Client: The target is Cgi121, an EKC/KEOPS complex subunit from Schizosaccharomyces pombe: MILPLFPETQVHVFVYENVSNCAAIHEQLISQNPIYDYAFLDAATILYKKQVYSAIIRALEDRRDEQMKTKTIHSEVILSLSPKTEISSAFRQFSMTKKSKNIVVVKIDSKLTEEEEFERLDKLVEGNRVEFSDEELQKLIDFKVLKKNYKLDPSTLENPLASILSSIALRGYS

The starting nanobody, numbered sequentially along its chain, is: QVQLVESGGGLVQAGGSLRLSCAASGRTFSSYAMAWFRRAPGKEREFVAAISWRGGSTWYTDSVKGRFTISRDHAKNTVSLQMNSLRPEDTAVYYCAAEPGYALFDTASEYDYWGQGTRVTVSA

A model of the two together, with the target as the first chain:
């Protein structure tokens, strides 16, 4: 898919549930294996499609403006989900871990169709693909984790989307 | 709540210019993207232009690229649409809209807040 703000950049987002090999994927990411050049997110931290797209846009904006803080665009997406500027905290809070069960996978600068990228990714991930939709994400979210990561209180829980999107946009500017 | 009020519409001859303004009141819009949509007679609202919350990123529908410029003034909580080289097909009611953070999409259902609209008529 193409986000209108960056019309030359093809992006794909995939959601997998019941992933059995997160530990193996994690070892490949640590080894910097280029076949695994994606952002692997823990689905327990993602409630909305707009949450992911806003992080992607923030990362692409920072790349365009030469303000990236991490080495790759995919690691920058992980940072961009965080309301905080510290890189290690963002990765601890949002990245897939060895113990993750469900994941969201982002590919930026894809030269492949969604179907072709899926075929490649599906060889790497042992799990069940589900639709990237708010309906499916709501089944996988951990609301306690979401509330902690974005410091949501009772007044923001009625519209957590606006608080979350503002946190992503305002990081480093408050 | 958030209130958006458009102004600057009117009648102009083809080739002319108009500047629309959208004033925002209520909560701070410093963290909101702003967009313009328009509705021509007998048609649905279509996306025109958007500007990100900081003003660093803008995008436009193809039919207005190079003719229209969106800008914002954070101190006044306003967004403006400078419309140059106007054509009769630009005739519409123009609406200001807002959503938190970035303008991600070009569909009206993605925007939470709307103004009442200002009419622009471009005569041949």
């Amino acid at each position: 898919m193409i986000l209108p703000l960056f019309p030359e950049t093809q992006v794909h987002v995939f959601v997998y549930e019941n992933v059995s090999n997160c530990a193996a994927i994690h070892e490949q990411l640590i080894s910097q294996n280029p076949i695994y050049d994606y952002a692997f997110l823990d689905a327990a931290t993602i409630l909305y499609k707009k949450q992911v797209y806003s992080a992607i846009i923030r990362a692409l904006e920072d790349r365009r403006d030469e303000q990236m803080k991490t080495k790759t665009i995919h690691s920058e997406v992980i940072l961009s989900l965080s309301p905080k500027t510290e890189i290690s905290s963002a990765f601890r809070q949002f990245s897939m871990t060895k113990k993750s069960k469900n994941i969201v996978v982002v590919k930026i600068d894809s030269k492949l169709t969604e179907e072709e990228e899926f075929e490649r990714l599906d060889k790497l991930v042992e799990g069940n693909r589900v639709e990237f939709s708010d309906e499916e994400l709501q089944k996988l979210i951990d609301f306690k984790v979401l509330k902690k990561n974005y410091k949501l209180d009772p007044s923001t829980l009625e519209n957590p989307l606006a608080s979350i999107l503002s946190s992503i946009a305002l990081r480093g500017y408050s | 709540q958030v209130q958006l009020v458009e102004s600057g519409g009117g009648l102009v001859q083809a080739g002319g210019s108009l500047r629309l303004s959208c004033a925002a009141s209520g909560r701070t819009f410093s963290s909101y993207a702003m967009a313009w949509f328009r509705r021509a007679p007998g048609k649905e609202r279509e996306f025109v232009a958007a500007i990100s919350w900081r003003g660093g990123s803008t995008w436009y529908t193809d039919s207005v690229k190079g003719r229209f410029t969106i800008s914002r003034d954070h101190a006044k909580n306003t967004v403006s649409l400078q419309m140059n080289s106007l054509r009769p097909e630009d005739t519409a009611v123009y609406y200001c809209a807002a959503e938190p953070g970035y303008a991600l999409f070009d569909t009206a259902s993605e925007y939470d807040y709307w103004g009442q609209g200002t009419r622009v008529t471009v005569s041949a």

Consultant: All structures and outcomes here are model predictions, plausible but unconfirmed by measurement.

Client: True or false: the binder changes S30->K and L104->I affect binding very little.

Consultant: False; predicted binding improves. Position 30 makes no stable contact either way, and I104 in CDR3 rests against target K50, Y53 and I57 just as leucine does, so the contacts don't explain the gain. This candidate becomes the parent, the design to build on.

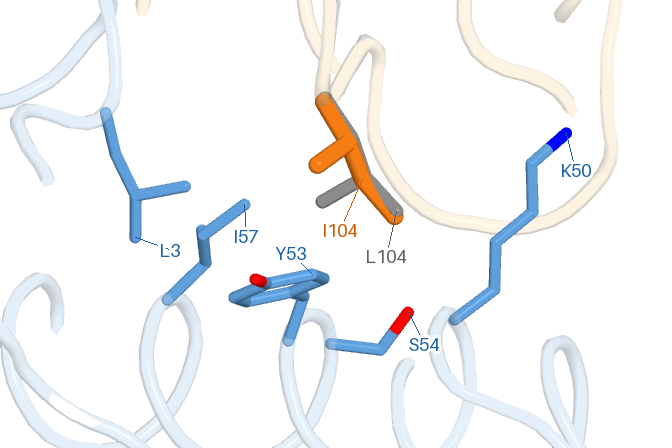
L104->I near target K50, Y53 and I57, with the old side chain gray, the new one orange and target residues blue. Only one of the repeated predictions is pictured each time, with dashes for its possible hydrogen bonds; the description keeps to bonds found in a majority of the models.

Client: Would it bind better or worse after G56->S?

Consultant: Better, the model predicts. This CDR2 glycine only grazes target R64. Serine hydrogen-bonds to target E61 and, through its backbone, to R64, so its small hydroxyl probably helps anchor the loop to this charged helix. The change stays.

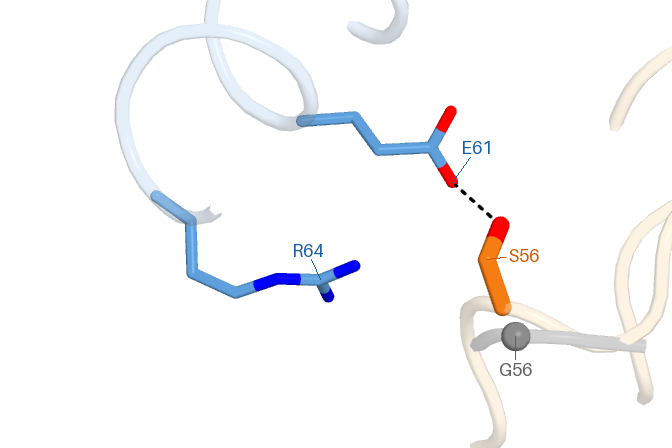
G56->S beside target E61 and R64.

Client: Would S31->G, W59->F and F105->Y improve the binder?

Consultant: Probably not; it looks far worse. Position 31 loses its hydrogen bond to target S166, 59 its contact with target L5, and 105 its contact with target Y53. Any of these could contribute. The parent stands.

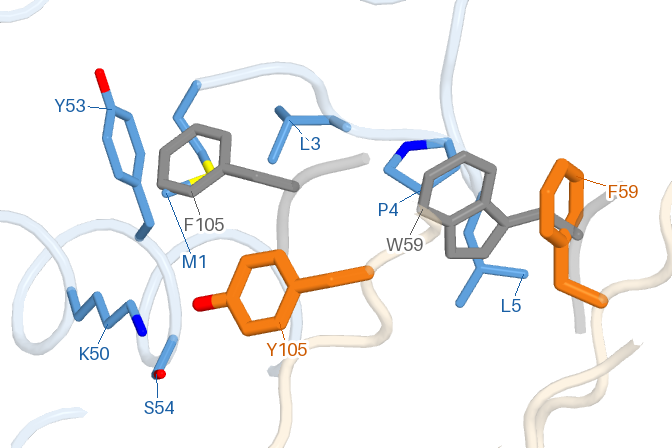
F105->Y and W59->F near target M1, P4, L5 and Y53.

Client: Do T58->I, W59->F and F105->Y damage the interface?

Consultant: Yes, predicted binding suffers badly. The model cannot place this candidate reliably, leaving no contacts to interpret. It is dropped.

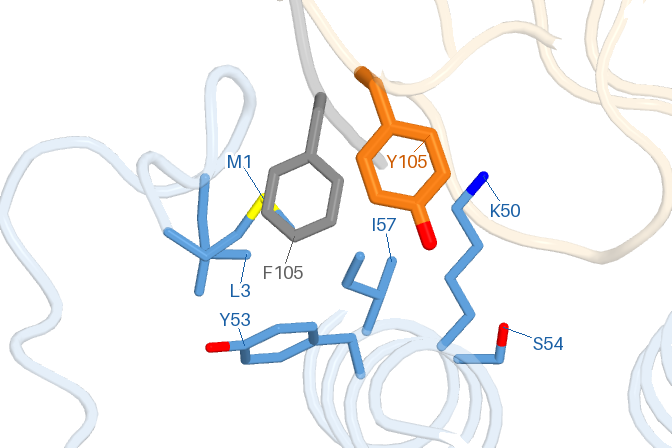
F105->Y near target M1, L3 and Y53.

Client: Would W59->F with D106->N count as affinity maturation?

Consultant: No, predicted affinity stays flat. F59 in CDR2 covers target P4 and L5 as tryptophan does, while N106 in CDR3 just brushes P4. The parent is retained.

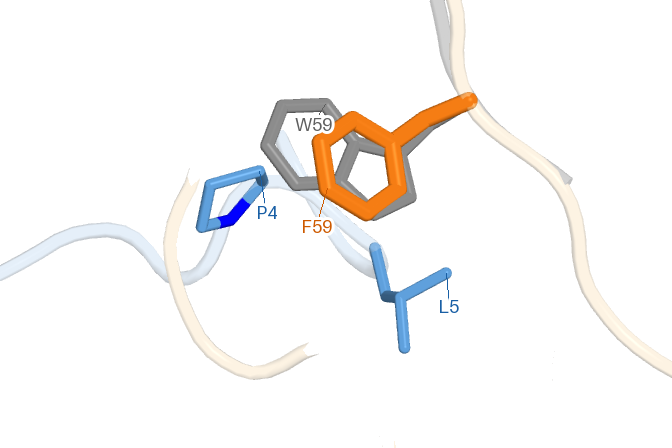
W59->F beside target P4 and L5.

Client: Is W59->F alone bad news for binding?

Consultant: Yes, it is predicted to be very bad news. The smaller ring holds target P4 but loses L5, and binder S56 loses its bond to target E61. The change is rejected, though the previous candidate suggests that D106->N can offset it.

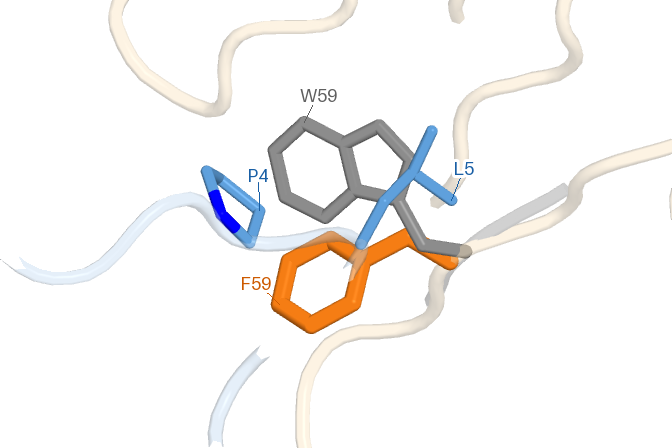
W59->F with target P4 and L5.

Client: True or false: T58->I with W59->F makes little difference to the parent.

Consultant: False; predicted binding deteriorates. Position 58 still skims target L5, and F59 reaches target P4 and L5. The cost may lie elsewhere: binder S56 and Y102 lose their hydrogen bonds to target E61, and S56 its bond to target R64. Neither change is kept.

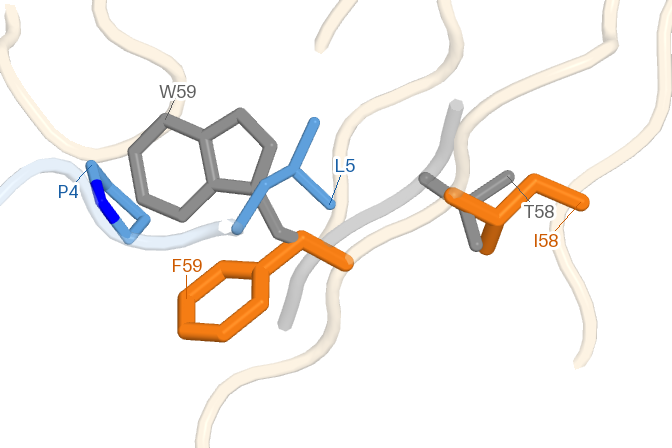
W59->F and T58->I near target P4 and L5.

Client: Is binding better or worse after S31->G, A50->T and D106->N?

Consultant: Slightly better, by prediction. G31 gives up the hydrogen bond to target S166, while T50 and N106 lightly touch target L5 and P4. Meanwhile binder K30 settles against target L170, and binder S52 bonds to target E61. No change can be credited alone; all three enter the parent.

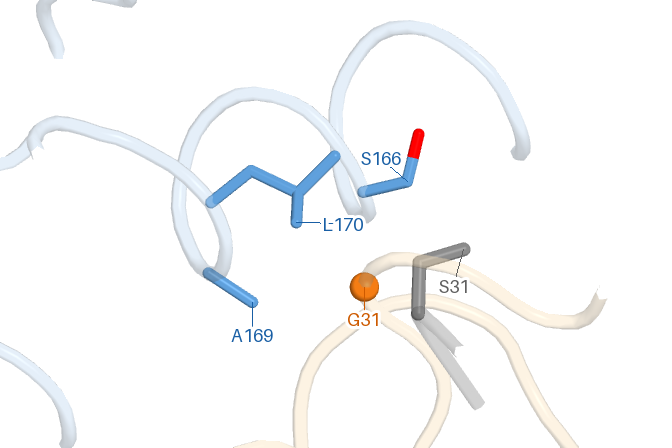
S31->G near target S166, A169 and L170.

Client: Would S52->R, P100->N and E110->D make a better binder?

Consultant: Probably not; it looks far worse, with no trustworthy bound structure. In the parent, S52 bonds to target E61, P100 sits against target A162 and L165, and E110 engages target K50. Crowding at 52, polarity at 100 or shorter reach at 110 might be responsible. All are discarded.

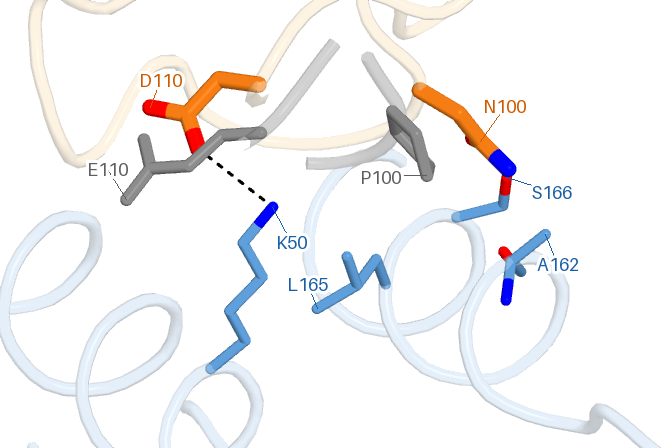
P100->N and E110->D near target K50, A162 and L165.

Client: Do R27->F, Y32->F and W59->F harm the interface?

Consultant: Yes, binding is expected to suffer. In CDR1, position 27 has no lasting contact before or after, and 32 loses its light touch on target A162 and S166. Phenylalanine also lacks the ring NH that lets this parent's W59 bond to the backbone of target P4. The parent remains.

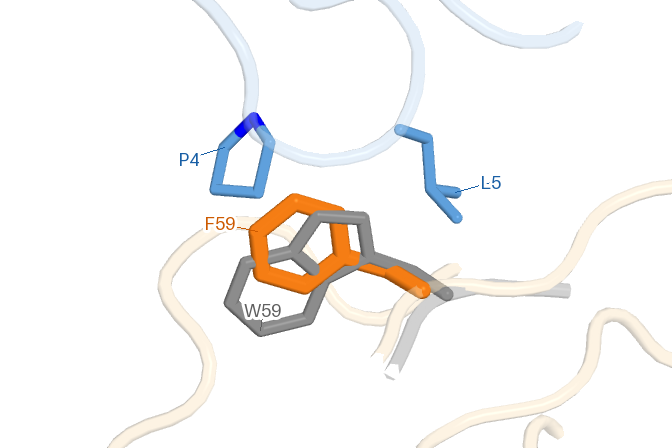
W59->F next to target P4 and L5.

Client: Do R27->S and W59->F mature affinity?

Consultant: No, computed affinity is about level, so neither is adopted. S27 stays out of the interface, and F59 leans on target P4 without the hydrogen bond. That bond therefore seems dispensable, which points to R27->F or Y32->F in the previous loss.

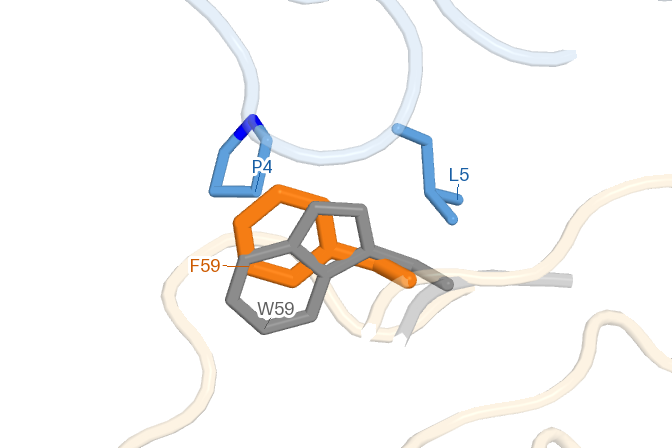
W59->F alongside target P4 and L5.

Client: Are R27->F and W59->I bad news?

Consultant: Yes, modelled binding weakens. F27 finds no stable partner. I59 contacts target P4 and L5 but loses the backbone bond, and binder S52 and R54 lose contacts with target E61. Either change could be at fault, and both are dropped.

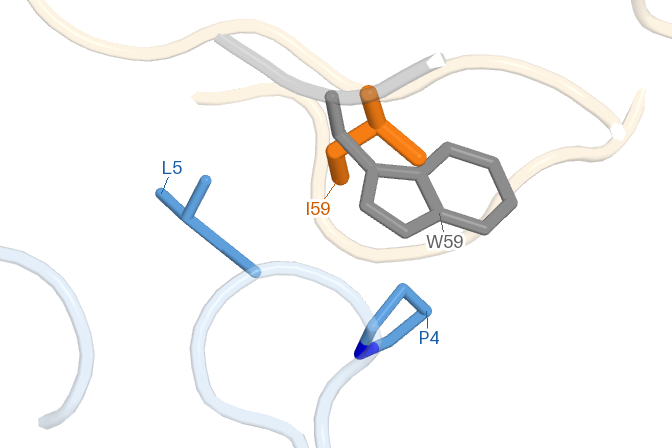
W59->I beside target P4 and L5.

Client: True or false: Y32->N, R54->I and S57->N leave binding much the same.

Consultant: False; predicted binding falls sharply. R54 in CDR2 forms salt bridges with target E61, D62 and D65 and hydrogen bonds with target Q67 and Y173. Isoleucine keeps only the packing against E61 and Y173. N57 preserves serine's hydrogen bonds and position 32 stays peripheral, so the lost charge is the likeliest cause, though it isn't isolated. The parent stands.

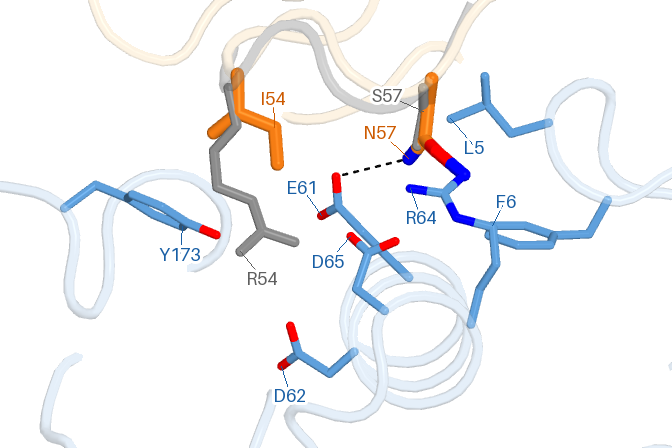
R54->I and S57->N near target E61, D62, R64, D65 and Y173.

Client: Would A35->G, W59->F and F105->Y make the binder better?

Consultant: Probably, though only slightly. Position 35 has no firm contact either way, and F59 stays on target P4 without its hydrogen bond. Y105 keeps target M1 and Y53 while trading L3 for K50. The same aromatic pair appears in much poorer candidates, so G35 or the newer parent may accommodate it. All three carry forward.

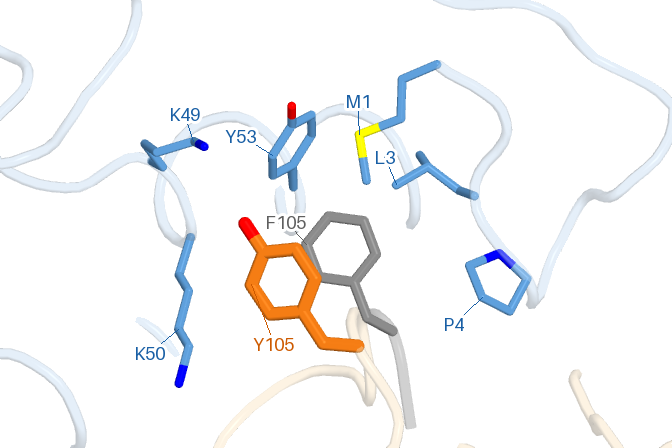
F105->Y near target M1, L3, K50 and Y53.

Client: Does T58->I damage the interface?

Consultant: No, binding is predicted to hold. Either side chain only skims target L5, so extra hydrophobicity probably buys little. The parent is unchanged.

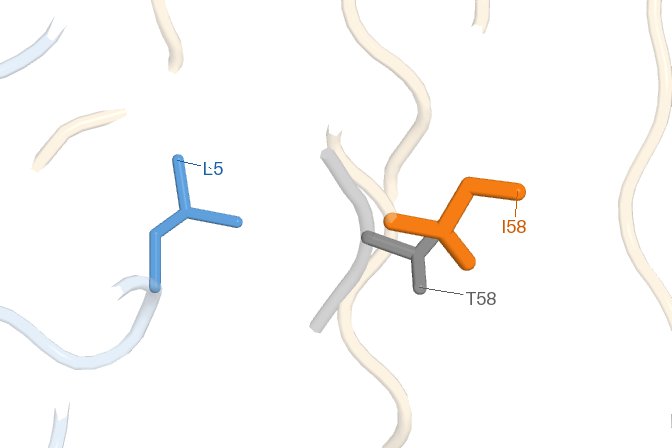
T58->I beside target L5.

Client: Would S57->A, T58->I and E99->V be affinity-maturing?

Consultant: Yes, predicted affinity rises slightly. A57 exchanges serine's hydrogen bonds to target E61 and R64 for packing against target L5 and E61, plus a bond from its backbone to E61. I58 remains marginal, and position 99 has no persistent contact before or after. Since T58->I alone looks neutral, A57 is a plausible but unproven contributor. All three are kept.

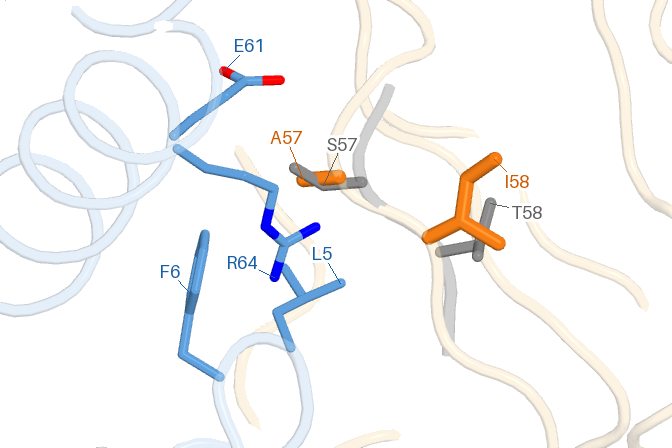
S57->A and T58->I near target L5, E61 and R64.

Client: Which design is best overall?

Consultant: That last candidate, predicted to bind far better than the start: QVQLVESGGGLVQAGGSLRLSCAASGRTFKGYAMGWFRRAPGKEREFVATISWRGSAIFYTDSVKGRFTISRDHAKNTVSLQMNSLRPEDTAVYYCAAVPGYAIYNTASEYDYWGQGTRVTVSA

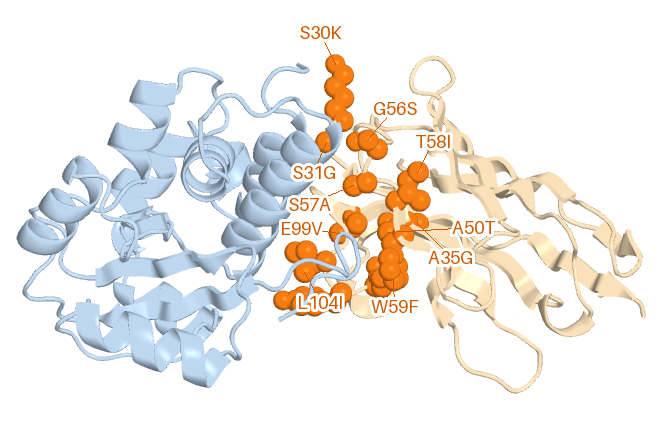
The final complex, with the target pale blue, the binder pale orange and side chains that differ from the start as orange spheres.

Client: What does this target want from a binder?

Consultant: The predictions favor a polar network around target E61, D62 and D65: a positively charged arginine at binder position 54, small hydroxyls at 52 and 56, and a tyrosine at 102 that bonds to E61 while lying along its helix.

Around that, they favor nonpolar and aromatic packing. Binder A57 and F59 cover the target's P4 and L5 loop, binder I104 and Y105 meet target Y53, binder W53 meets target L170, and binder P100 meets target A162 and L165. Binder W53 and Y102 are never varied, so their roles rest on contacts alone.

They disfavor combinations that remove binder R54, introduce F27, or replace S52, P100 and E110 together. Shrinking binder W59 to phenylalanine depends on context, and looks tolerable only in candidates that also carry N106.